Mutating an antibody Fv against PTS glucose transporter subunit IIB

The target was PTS glucose transporter subunit IIB from an unclassified Mycoplasma.

Target sequence: MTKQMTKIIFLTIITLGFIWIKWNKEKKAKNTIYQSNKLPFKVEQLVSALGTKENIDNFEVKISRLVVTVKSNNKVDTEALKELKGVSGILLSSSKVSITLGEYANETLRQLEQQVK

Starting Fv, with the heavy and light chains each numbered sequentially: VH: DVQLQESGPSLVKPSQTLSLTCSVTGDSVSDYRWSWIRKFPGNRLEYMGFVRPDGSAGYNPSLKSRISITRDTSKNQYYLDLNSVTTEDTATYYCANNNMGYWGQGTLVTVSA VL: DIVLTQSPATLSVTPGNSVSLSCRASQSVEYFLHWYQQKSHESPRLLIKYASMLYSGIPSRFSGSGSGTDFTLSINSVETEDFGMYFCQQSDSSPRTFGGGTKLEIK

The predicted pose of the binder on its target:
Amino acid sequence: MTKQMTKIIFLTIITLGFIWIKWNKEKKAKNTIYQSNKLPFKVEQLVSALGTKENIDNFEVKISRLVVTVKSNNKVDTEALKELKGVSGILLSSSKVSITLGEYANETLRQLEQQVK
Amino acid sequence: DVQLQESGPSLVKPSQTLSLTCSVTGDSVSDYRWSWIRKFPGNRLEYMGFVRPDGSAGYNPSLKSRISITRDTSKNQYYLDLNSVTTEDTATYYCANNNMGYWGQGTLVTVSA
Amino acid sequence: DIVLTQSPATLSVTPGNSVSLSCRASQSVEYFLHWYQQKSHESPRLLIKYASMLYSGIPSRFSGSGSGTDFTLSINSVETEDFGMYFCQQSDSSPRTFGGGTKLEIK
């Protein structure tokens, strides 16, 4: 992880901003489906599956994955995570849970910040 | 620490409903999935089902028409009801937390006329 | 349902020696495979979660390995308190299922 990554991210944001403007025009013209800012699951279900908010130390999104740092992986319910609509993969380590959410990753982060913070 | 304890009758007649209670201390039945498991004579274990934090349940398909798992959050208890029992339902019944790291002591239920 | 086949059914060992117990799944369960010990008149005791993660309070002579369909529980330098039944259990697909068990007994 280097400061060169910051420069790449900045240039990517500018490029994606231009692409985003073009996508919005195409969506309106074709009546395409916006990325929903609603989840196909209740965020409370996710928080419960992670062992309640007391088990959550930190969370971040890496592209299509929500990466959650937990106090105890013993309290994580991977079956409940897999039952959430929109979850396509789970990786559990001793301290982290990586949940593949695809198009729902950013909205999940936003709702988690409201629920846990 | 989490503690679980099963309670209920040890003898049930065929065609009746087997009803058990799991009392939980040290954790909340509203926070996680909570499970029922049984062990038959001969050391065969069967996962029966669970109750979710929202109160809904999931069941082993082999039991779906006969089983009900519910909870009472005010008593911090969850329950097993198994309808229309036969002698083949004779087993030791356990409650357990979600990752099954904490189990009750188990209660033997005999189904006999 | 996912069938878990444990072998051998019975394993005799002299204390101090090491053993390996096998669990094979009828289809991949990825790493969602767990190991339990059960002694007579006791509740099952969780030993290993997710194929290889040692559960809190379990002695380090226990270890787990494998993924997909083939899993192994290893006990280094078996102690007298280790004798009993060992079960594997999968949580990849509903319903959760258990293996038929391996009895570990003194030789």
């Amino acid at each position: 992880m280097t400061k060169q990554m910051t420069k790449i991210i900045f240039l990517t944001i500018i490029t994606l901003g231009f692409i985003w403007i073009k996508w919005n025009k195409e969506k309106k013209a074709k009546n395409t489906i916006y990325q929903s800012n609603k989840l196909p699951f209740k965020v409370e279900q996710l928080v419960s599956a992670l062992g309640t908010k007391e088990n959550i130390d930190n969370f971040e999104v890496k592209i299509s994955r929500l990466v959650v740092t937990v106090k105890s992986n013993n309290k994580v319910d991977t079956e409940a995570l897999k039952e959430l609509k929109g979850v396509s993969g789970i990786l559990l380590s001793s301290s982290k849970v990586s949940i593949t959410l695809g198009e729902y990753a950013n909205e999940t982060l936003r709702q988690l910040e409201q629920q846990v913070k | 620490d989490v503690q679980l304890q099963e309670s209920g009758p040890s003898l049930v007649k065929p065609s009746q409903t087997l009803s058990l209670t799991c009392s939980v201390t040290g954790d909340s039945v509203s926070d996680y999935r909570w499970s029922w498991i049984r062990k038959f004579p001969g050391n065969r274990l069967e996962y029966m089902g669970f109750v979710r934090p929202d109160g809904s349940a999931g069941y082993n398909p082999s039991l779906k028409s006969r089983i009900s798992i519910t909870r009472d959050t005010s008593k911090n208890q969850y329950y097993l009801d198994l309808n229309s029992v036969t002698t083949e339902d004779t087993a030791t019944y356990y409650c357990a937390n979600n990752n099954m790291g904490y189990w009750g002591q188990g209660t033997l239920v005999t189904v006999s006329a | 349902d996912i069938v878990l086949t444990q072998s051998p059914a019975t394993l005799s060992v002299t204390p101090g020696n090491s053993v390996s117990l096998s669990c094979r799944a009828s289809q991949s369960v990825e790493y969602f495979l767990h190991w339990y010990q059960q002694k007579s008149h006791e509740s099952p005791r969780l030993l290993i979660k997710y194929a290889s993660m040692l559960y809190s309070g379990i002695p380090s002579r226990f270890s787990g390995s494998g993924s997909g369909t083939d899993f192994t529980l290893s006990i280094n330098s078996v102690e007298t308190e280790d004798f009993g039944m060992y079960f594997c259990q999968q949580s990849d697909s509903s319903p959760r299922t258990f293996g038929g068990g391996t009895k570990l007994e003194i030789k």

All structures and outcomes described here came from computational prediction, and none was confirmed by experiment.

1. The first candidate combined heavy R33Y in CDR-H1 with light K49S in the framework, and it came out far behind the starting design in the prediction. Heavy R33 had rested against target D77 and formed salt bridges with target D77 and E83, whereas light K49 had only grazed target N74. The mutant could not be placed on the target with confidence. Tyrosine has no positive charge to offer two carboxylates, so losing the arginine was the likelier cause, although the mutations were not separated.

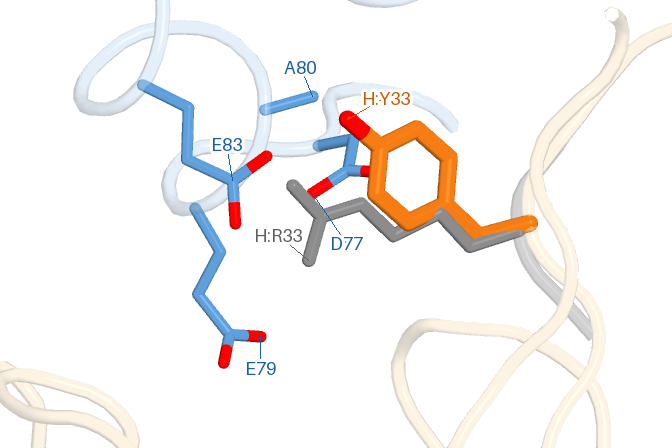
Heavy R33Y laid onto the earlier design's pose, with the old side chain in gray, the new one in orange and target D77, E79, A80 and E83 in blue. Dashes in these pictures mark polar contacts in a single prediction; some don't hold up in repeat predictions, and the text doesn't count them.

2. Heavy Y32W in CDR-H1 and light F32W in CDR-L1 were tried together, and predicted affinity decreased sharply. Heavy Y32 had lain against target G51 and T52 and hydrogen-bonded to the G51 backbone, while light F32 had packed against target T78 and K82. No reliable pose emerged for the mutant. Tryptophan is larger than either residue and lacks the tyrosine hydroxyl, so crowding or a lost hydrogen bond may have been responsible.

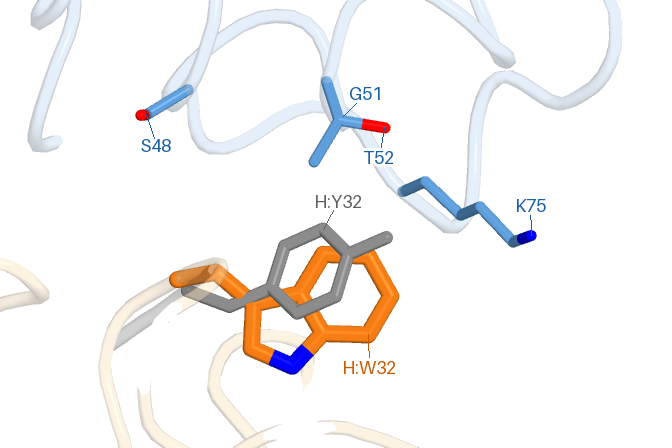
Heavy Y32W laid onto the earlier design's pose, near target S48, G51, T52 and K75.

3. Light D92E, in CDR-L3, was predicted to be harmless, leaving the candidate about level with the start. The aspartate had made a salt bridge to target K82 and a hydrogen bond to it through its own backbone, and glutamate kept both. The flexible lysine could apparently accommodate an acid longer by one methylene group. With nothing gained, the starting design remained the best design so far.

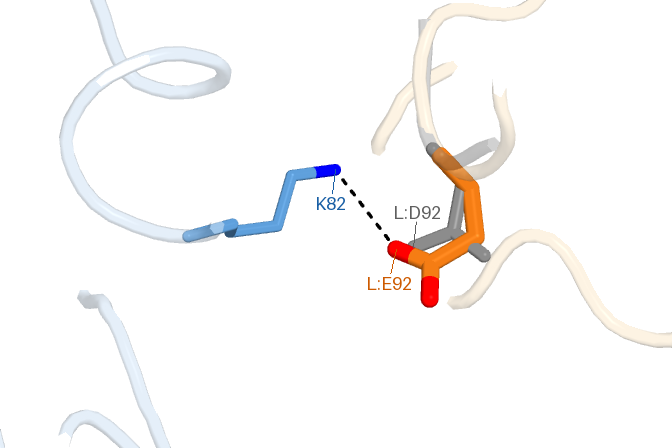
Light D92E beside target K82, with the old binder laid onto the new pose.

4. The single mutation heavy R33E reversed a charge in CDR-H1 and was predicted to be very harmful. Where arginine had bridged to target D77 and E83, glutamate left the antibody without a dependable pose. In the old arrangement it would have faced those two acids with a negative charge of its own, presumably replacing attraction with repulsion. This time the loss could be assigned to heavy position 33 alone.

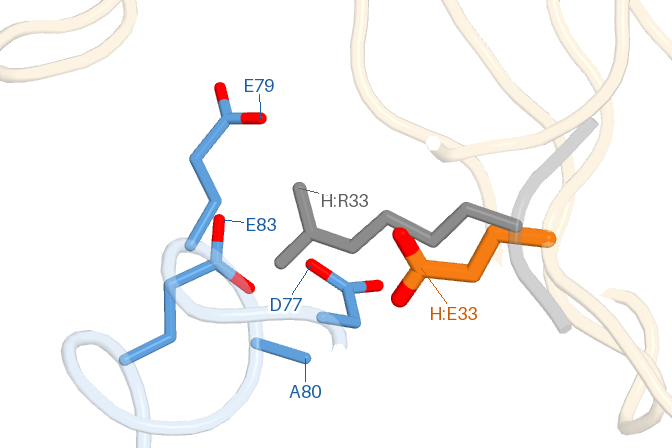
Heavy R33E laid onto the earlier design's pose, with target D77, E79, A80 and E83.

5. With heavy R33H in CDR-H1 and light Y31I in CDR-L1, the candidate fell far behind in the prediction. Its placement was too uncertain for new contacts to be read. Histidine is shorter than arginine and mostly neutral, making it a poor substitute in salt bridges to target D77 and E83. Light Y31 had touched target L91 and hydrogen-bonded to the backbone of target I90 and L92, bonds that an isoleucine side chain cannot make. Either mutation could have contributed.

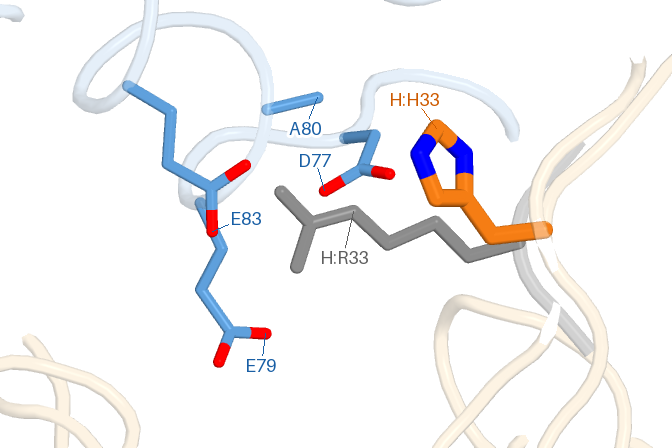
Heavy R33H laid onto the earlier design's pose, near target D77, E79, A80 and E83.

6. Light Y31Q was made alone in CDR-L1, and predicted affinity increased. Glutamine kept the hydrogen bond to the backbone of target L92 but gave up the tyrosine's bond to target I90 and its packing against L91. Elsewhere, heavy Y32 gained contact with target K75, while heavy N99 lost its bond to the backbone of target N74 and light Y55 no longer lay against that residue. A slimmer polar side chain may have suited this target strand, though the contacts did not clearly explain the gain. This candidate became the best design so far.

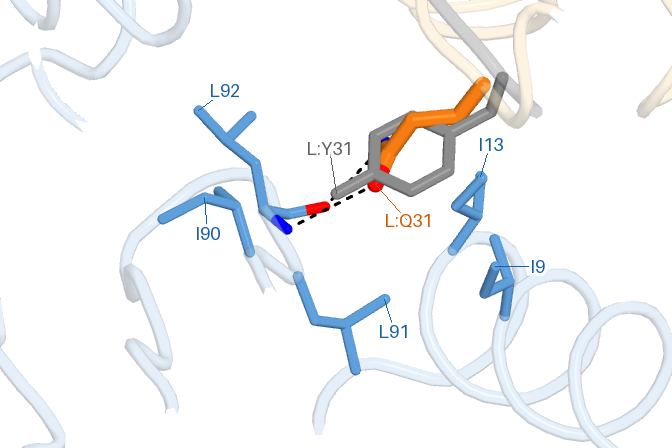
Light Y31Q with target I9, I13, I90, L91 and L92, the old binder laid onto the new pose.

7. Light F32L, at the neighbouring CDR-L1 position, came out far behind the best design so far in the prediction. In that design the phenylalanine had packed against target T78 in a helix and target I90 in a strand. With leucine, no trustworthy pose was found. Because leucine is also hydrophobic, the result suggested that the flat shape and reach of the ring mattered here.

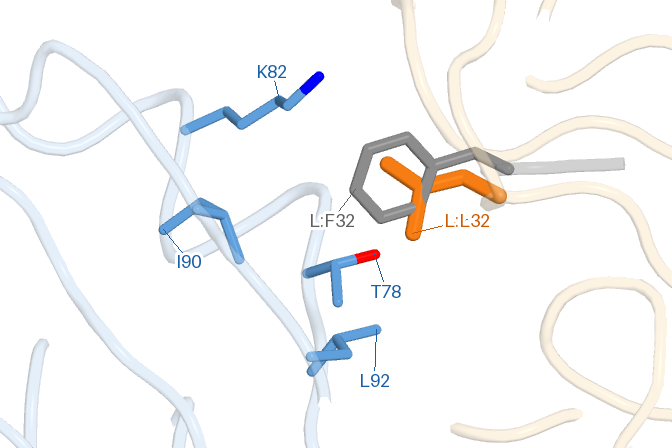
Light F32L among target T78, K82, I90 and L92.

8. Predicted affinity decreased steeply with light R96Y in CDR-L3. The arginine had lain against target E79 and formed a salt bridge with it, and the tyrosine variant could not be positioned reliably. Tyrosine can pack and donate a hydrogen bond, but it cannot balance a carboxylate's charge. This pointed to a second place where the target's acidic surface favored a basic partner.

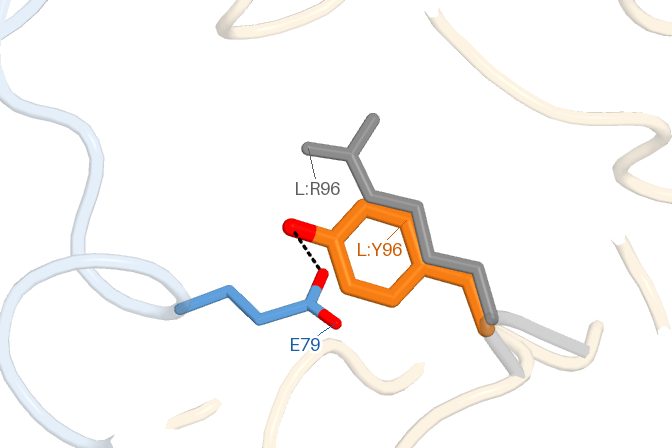
Light R96Y beside target E79.

9. Heavy D31K in CDR-H1 and heavy N98L in CDR-H3 were together predicted to be helpful. The lysine packed against target T52, as the aspartate had. Heavy N98 had touched target D77 and hydrogen-bonded to the backbone of target N74 and V76, whereas leucine made no lasting contact. Heavy M100 gained packing against target K75, but heavy N99 lost its bond and packing with target N74, and light M53 lost contact with target L92. These exchanges did not readily explain the improvement. A more positive binder may have suited the target's acidic patch, but neither mutation could be credited alone. Both were carried forward with light Y31Q.

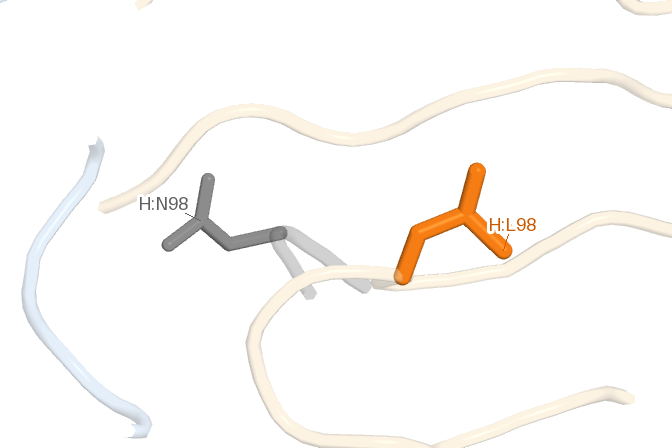
Heavy N98L with the old binder laid onto the new pose and no target residue near enough to be drawn.

10. The candidate carrying heavy D54L in CDR-H2 and light D92Q in CDR-L3 came out ahead in the prediction. Heavy position 54 had no persistent contact with the target before or after. Light Q92 kept its backbone hydrogen bond to target K82 and replaced the salt bridge with a further hydrogen bond, while heavy R33 lost a salt bridge to target E79. The contacts alone did not account for the gain. Removing two acids may have eased longer-range repulsion from target D77, E79 and E83, although their separate effects were unknown. Both mutations joined the best design so far.

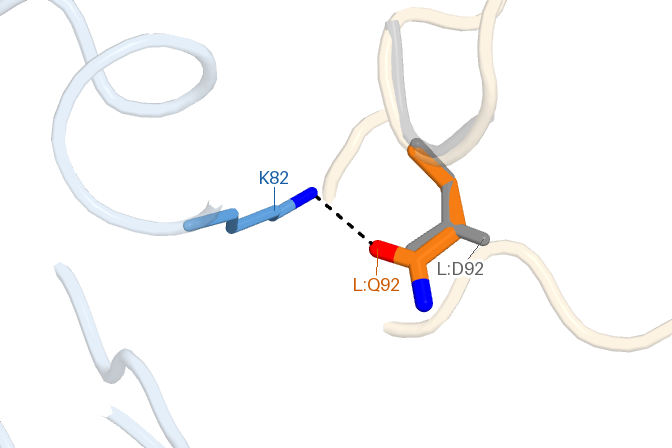
Light D92Q beside target K82.

11. Pairing heavy N99D in CDR-H3 with light F32L in CDR-L1 was predicted to be severely harmful. Heavy N99 had only brushed target N74, V76, D77 and E79, and the aspartate put a negative charge close to that of D77. Light L32 still reached target K82 but lost the ring's packing against target T78 and I90. Among other shifts, heavy R33 switched a salt bridge from target E83 to E79, and heavy R52 gained one to target D77. Repulsion plausibly added to the damage, but light F32L had already been very harmful alone, so the share of heavy N99D was uncertain.

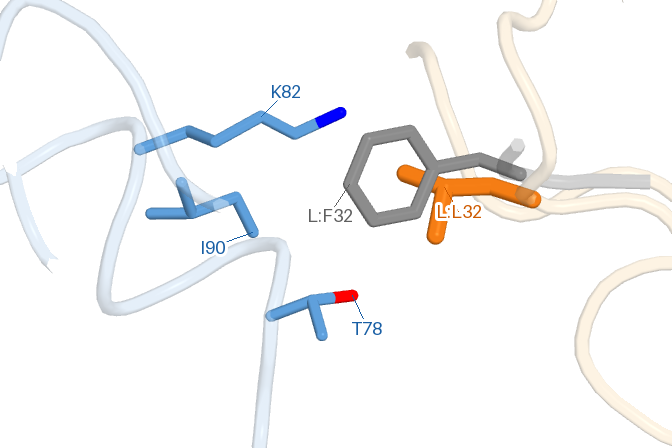
Light F32L with target T78, K82 and I90.

12. When heavy Y32W in CDR-H1 was combined with light M53R in CDR-L2, predicted affinity decreased. The tryptophan kept the tyrosine's contact with target K75 and added one with target G51. Light M53 had packed against target L92 and S93; arginine hydrogen-bonded to both backbones but packed only against S93. The added contacts thus brought no net benefit. Losing nonpolar contact with target L92, or partly burying a charge, may have outweighed them, but the tryptophan could also have been at fault.

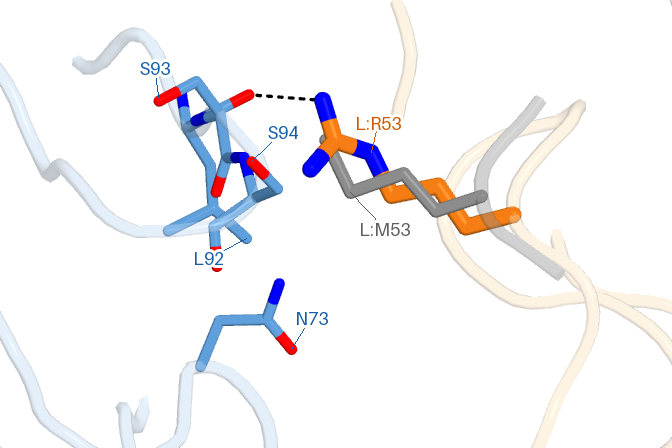
Light M53R near target N73, L92, S93 and S94.

13. Light F32L in CDR-L1 and light R96K in CDR-L3 left the candidate far behind in the prediction. Leucine only skimmed target T78 and K82 and no longer reached I90. Lysine preserved the salt bridge to target E79 but not the arginine's packing against it. Light Q31 also lost its bond to the backbone of target L92, while heavy Y32 gained contact with target G51 and heavy R33 a salt bridge to target E79. The missing ring could have been enough to explain the outcome, so whether lysine could serve at light position 96 stayed open.

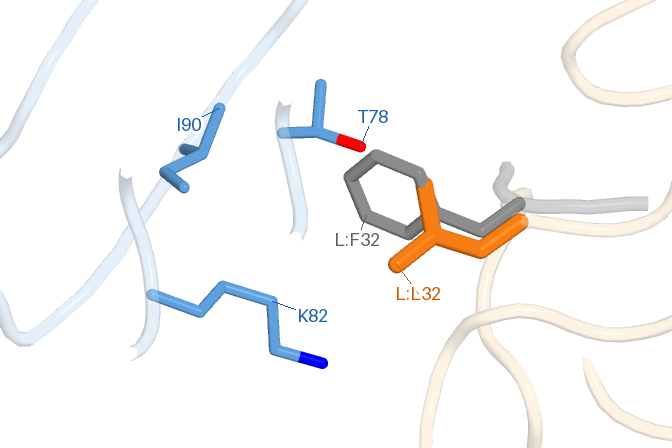
Light F32L beside target T78, K82 and I90.

14. A large decrease in predicted affinity followed heavy F50Y in CDR-H2 and light Y50R in CDR-L2. Heavy F50 had made no consistent contact, and the tyrosine gained a hydrogen bond to target E83. Light Y50 had lain against target T78 and L92; arginine stayed against L92 and bonded to target N73 but left T78. Nearby, light Q31 lost its bond to target L92, light F32 its contact with target I90, and light M53 its contact with target S93. This loosening suggested that light Y50R had disturbed a closely fitted patch, though it was not tested alone.

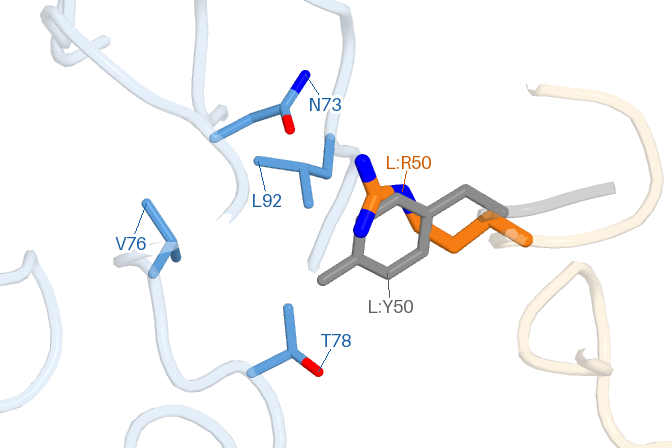
Light Y50R among target N73, V76, T78 and L92.

15. Light F32S, alone in CDR-L1, was predicted to be harmful. Phenylalanine had packed against target T78, K82 and I90, whereas serine scarcely reached K82. Light Q31 lost its bond to the backbone of target L92, and light Y50 traded packing against target T78 for a hydrogen bond to it. The result again suggested that the ring filled this site best. The penalty was milder than the earlier one for leucine, so size alone was an unlikely explanation, although the two were tested on different parent designs.

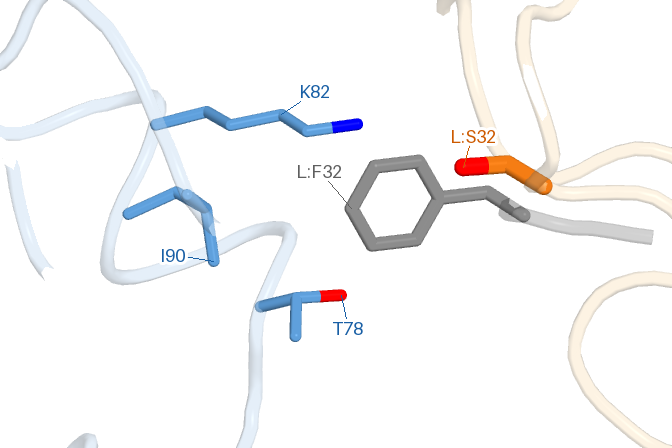
Light F32S with target T78, K82 and I90.

The best design overall was candidate 10, which carried heavy D31K, D54L and N98L together with light Y31Q and D92Q. It came out far ahead of the start in the prediction, and its interface was modelled with confidence.

Final sequence: VH: DVQLQESGPSLVKPSQTLSLTCSVTGDSVSKYRWSWIRKFPGNRLEYMGFVRPLGSAGYNPSLKSRISITRDTSKNQYYLDLNSVTTEDTATYYCANLNMGYWGQGTLVTVSA VL: DIVLTQSPATLSVTPGNSVSLSCRASQSVEQFLHWYQQKSHESPRLLIKYASMLYSGIPSRFSGSGSGTDFTLSINSVETEDFGMYFCQQSQSSPRTFGGGTKLEIK

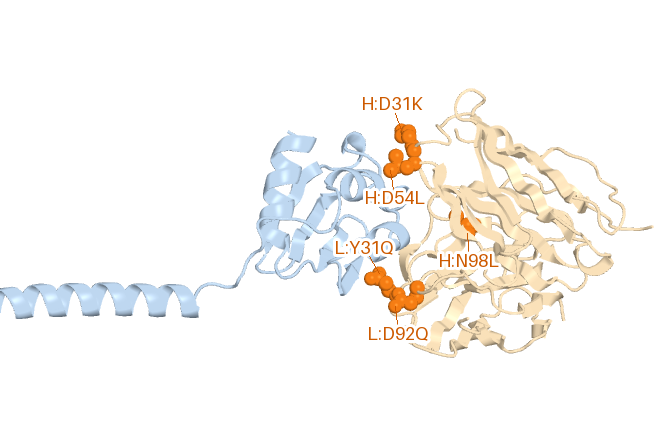
The whole final complex, with the target in pale blue, the binder in pale orange and the side chains that differ from the start as orange spheres.

Against this target, the predictions favored basic side chains facing the acidic patch of D77, E79 and E83. In the final design, heavy R33 formed salt bridges to target D77 and E83, heavy R52 to target E83, and light R96 to target E79. They also favored aromatic and nonpolar packing on the adjoining surface, with light F32 against target T78, K82 and I90, light Y50 against target T78 and L92, and light M53 against target L92 and S93. Neutral hydrogen-bonding glutamines suited light position 31, by the backbone of target L92, and light position 92, where target K82 did not require an acidic partner.

Fewer acids on the binder appeared to be favored, although that evidence came from paired mutations. The clearest changes to avoid were an acid at heavy position 33, tyrosine in place of light R96, and leucine or serine in place of light F32. With less certainty, the predictions also argued against an acid at heavy position 99, tryptophan at position 32 of either chain, and arginine at light position 50 or 53.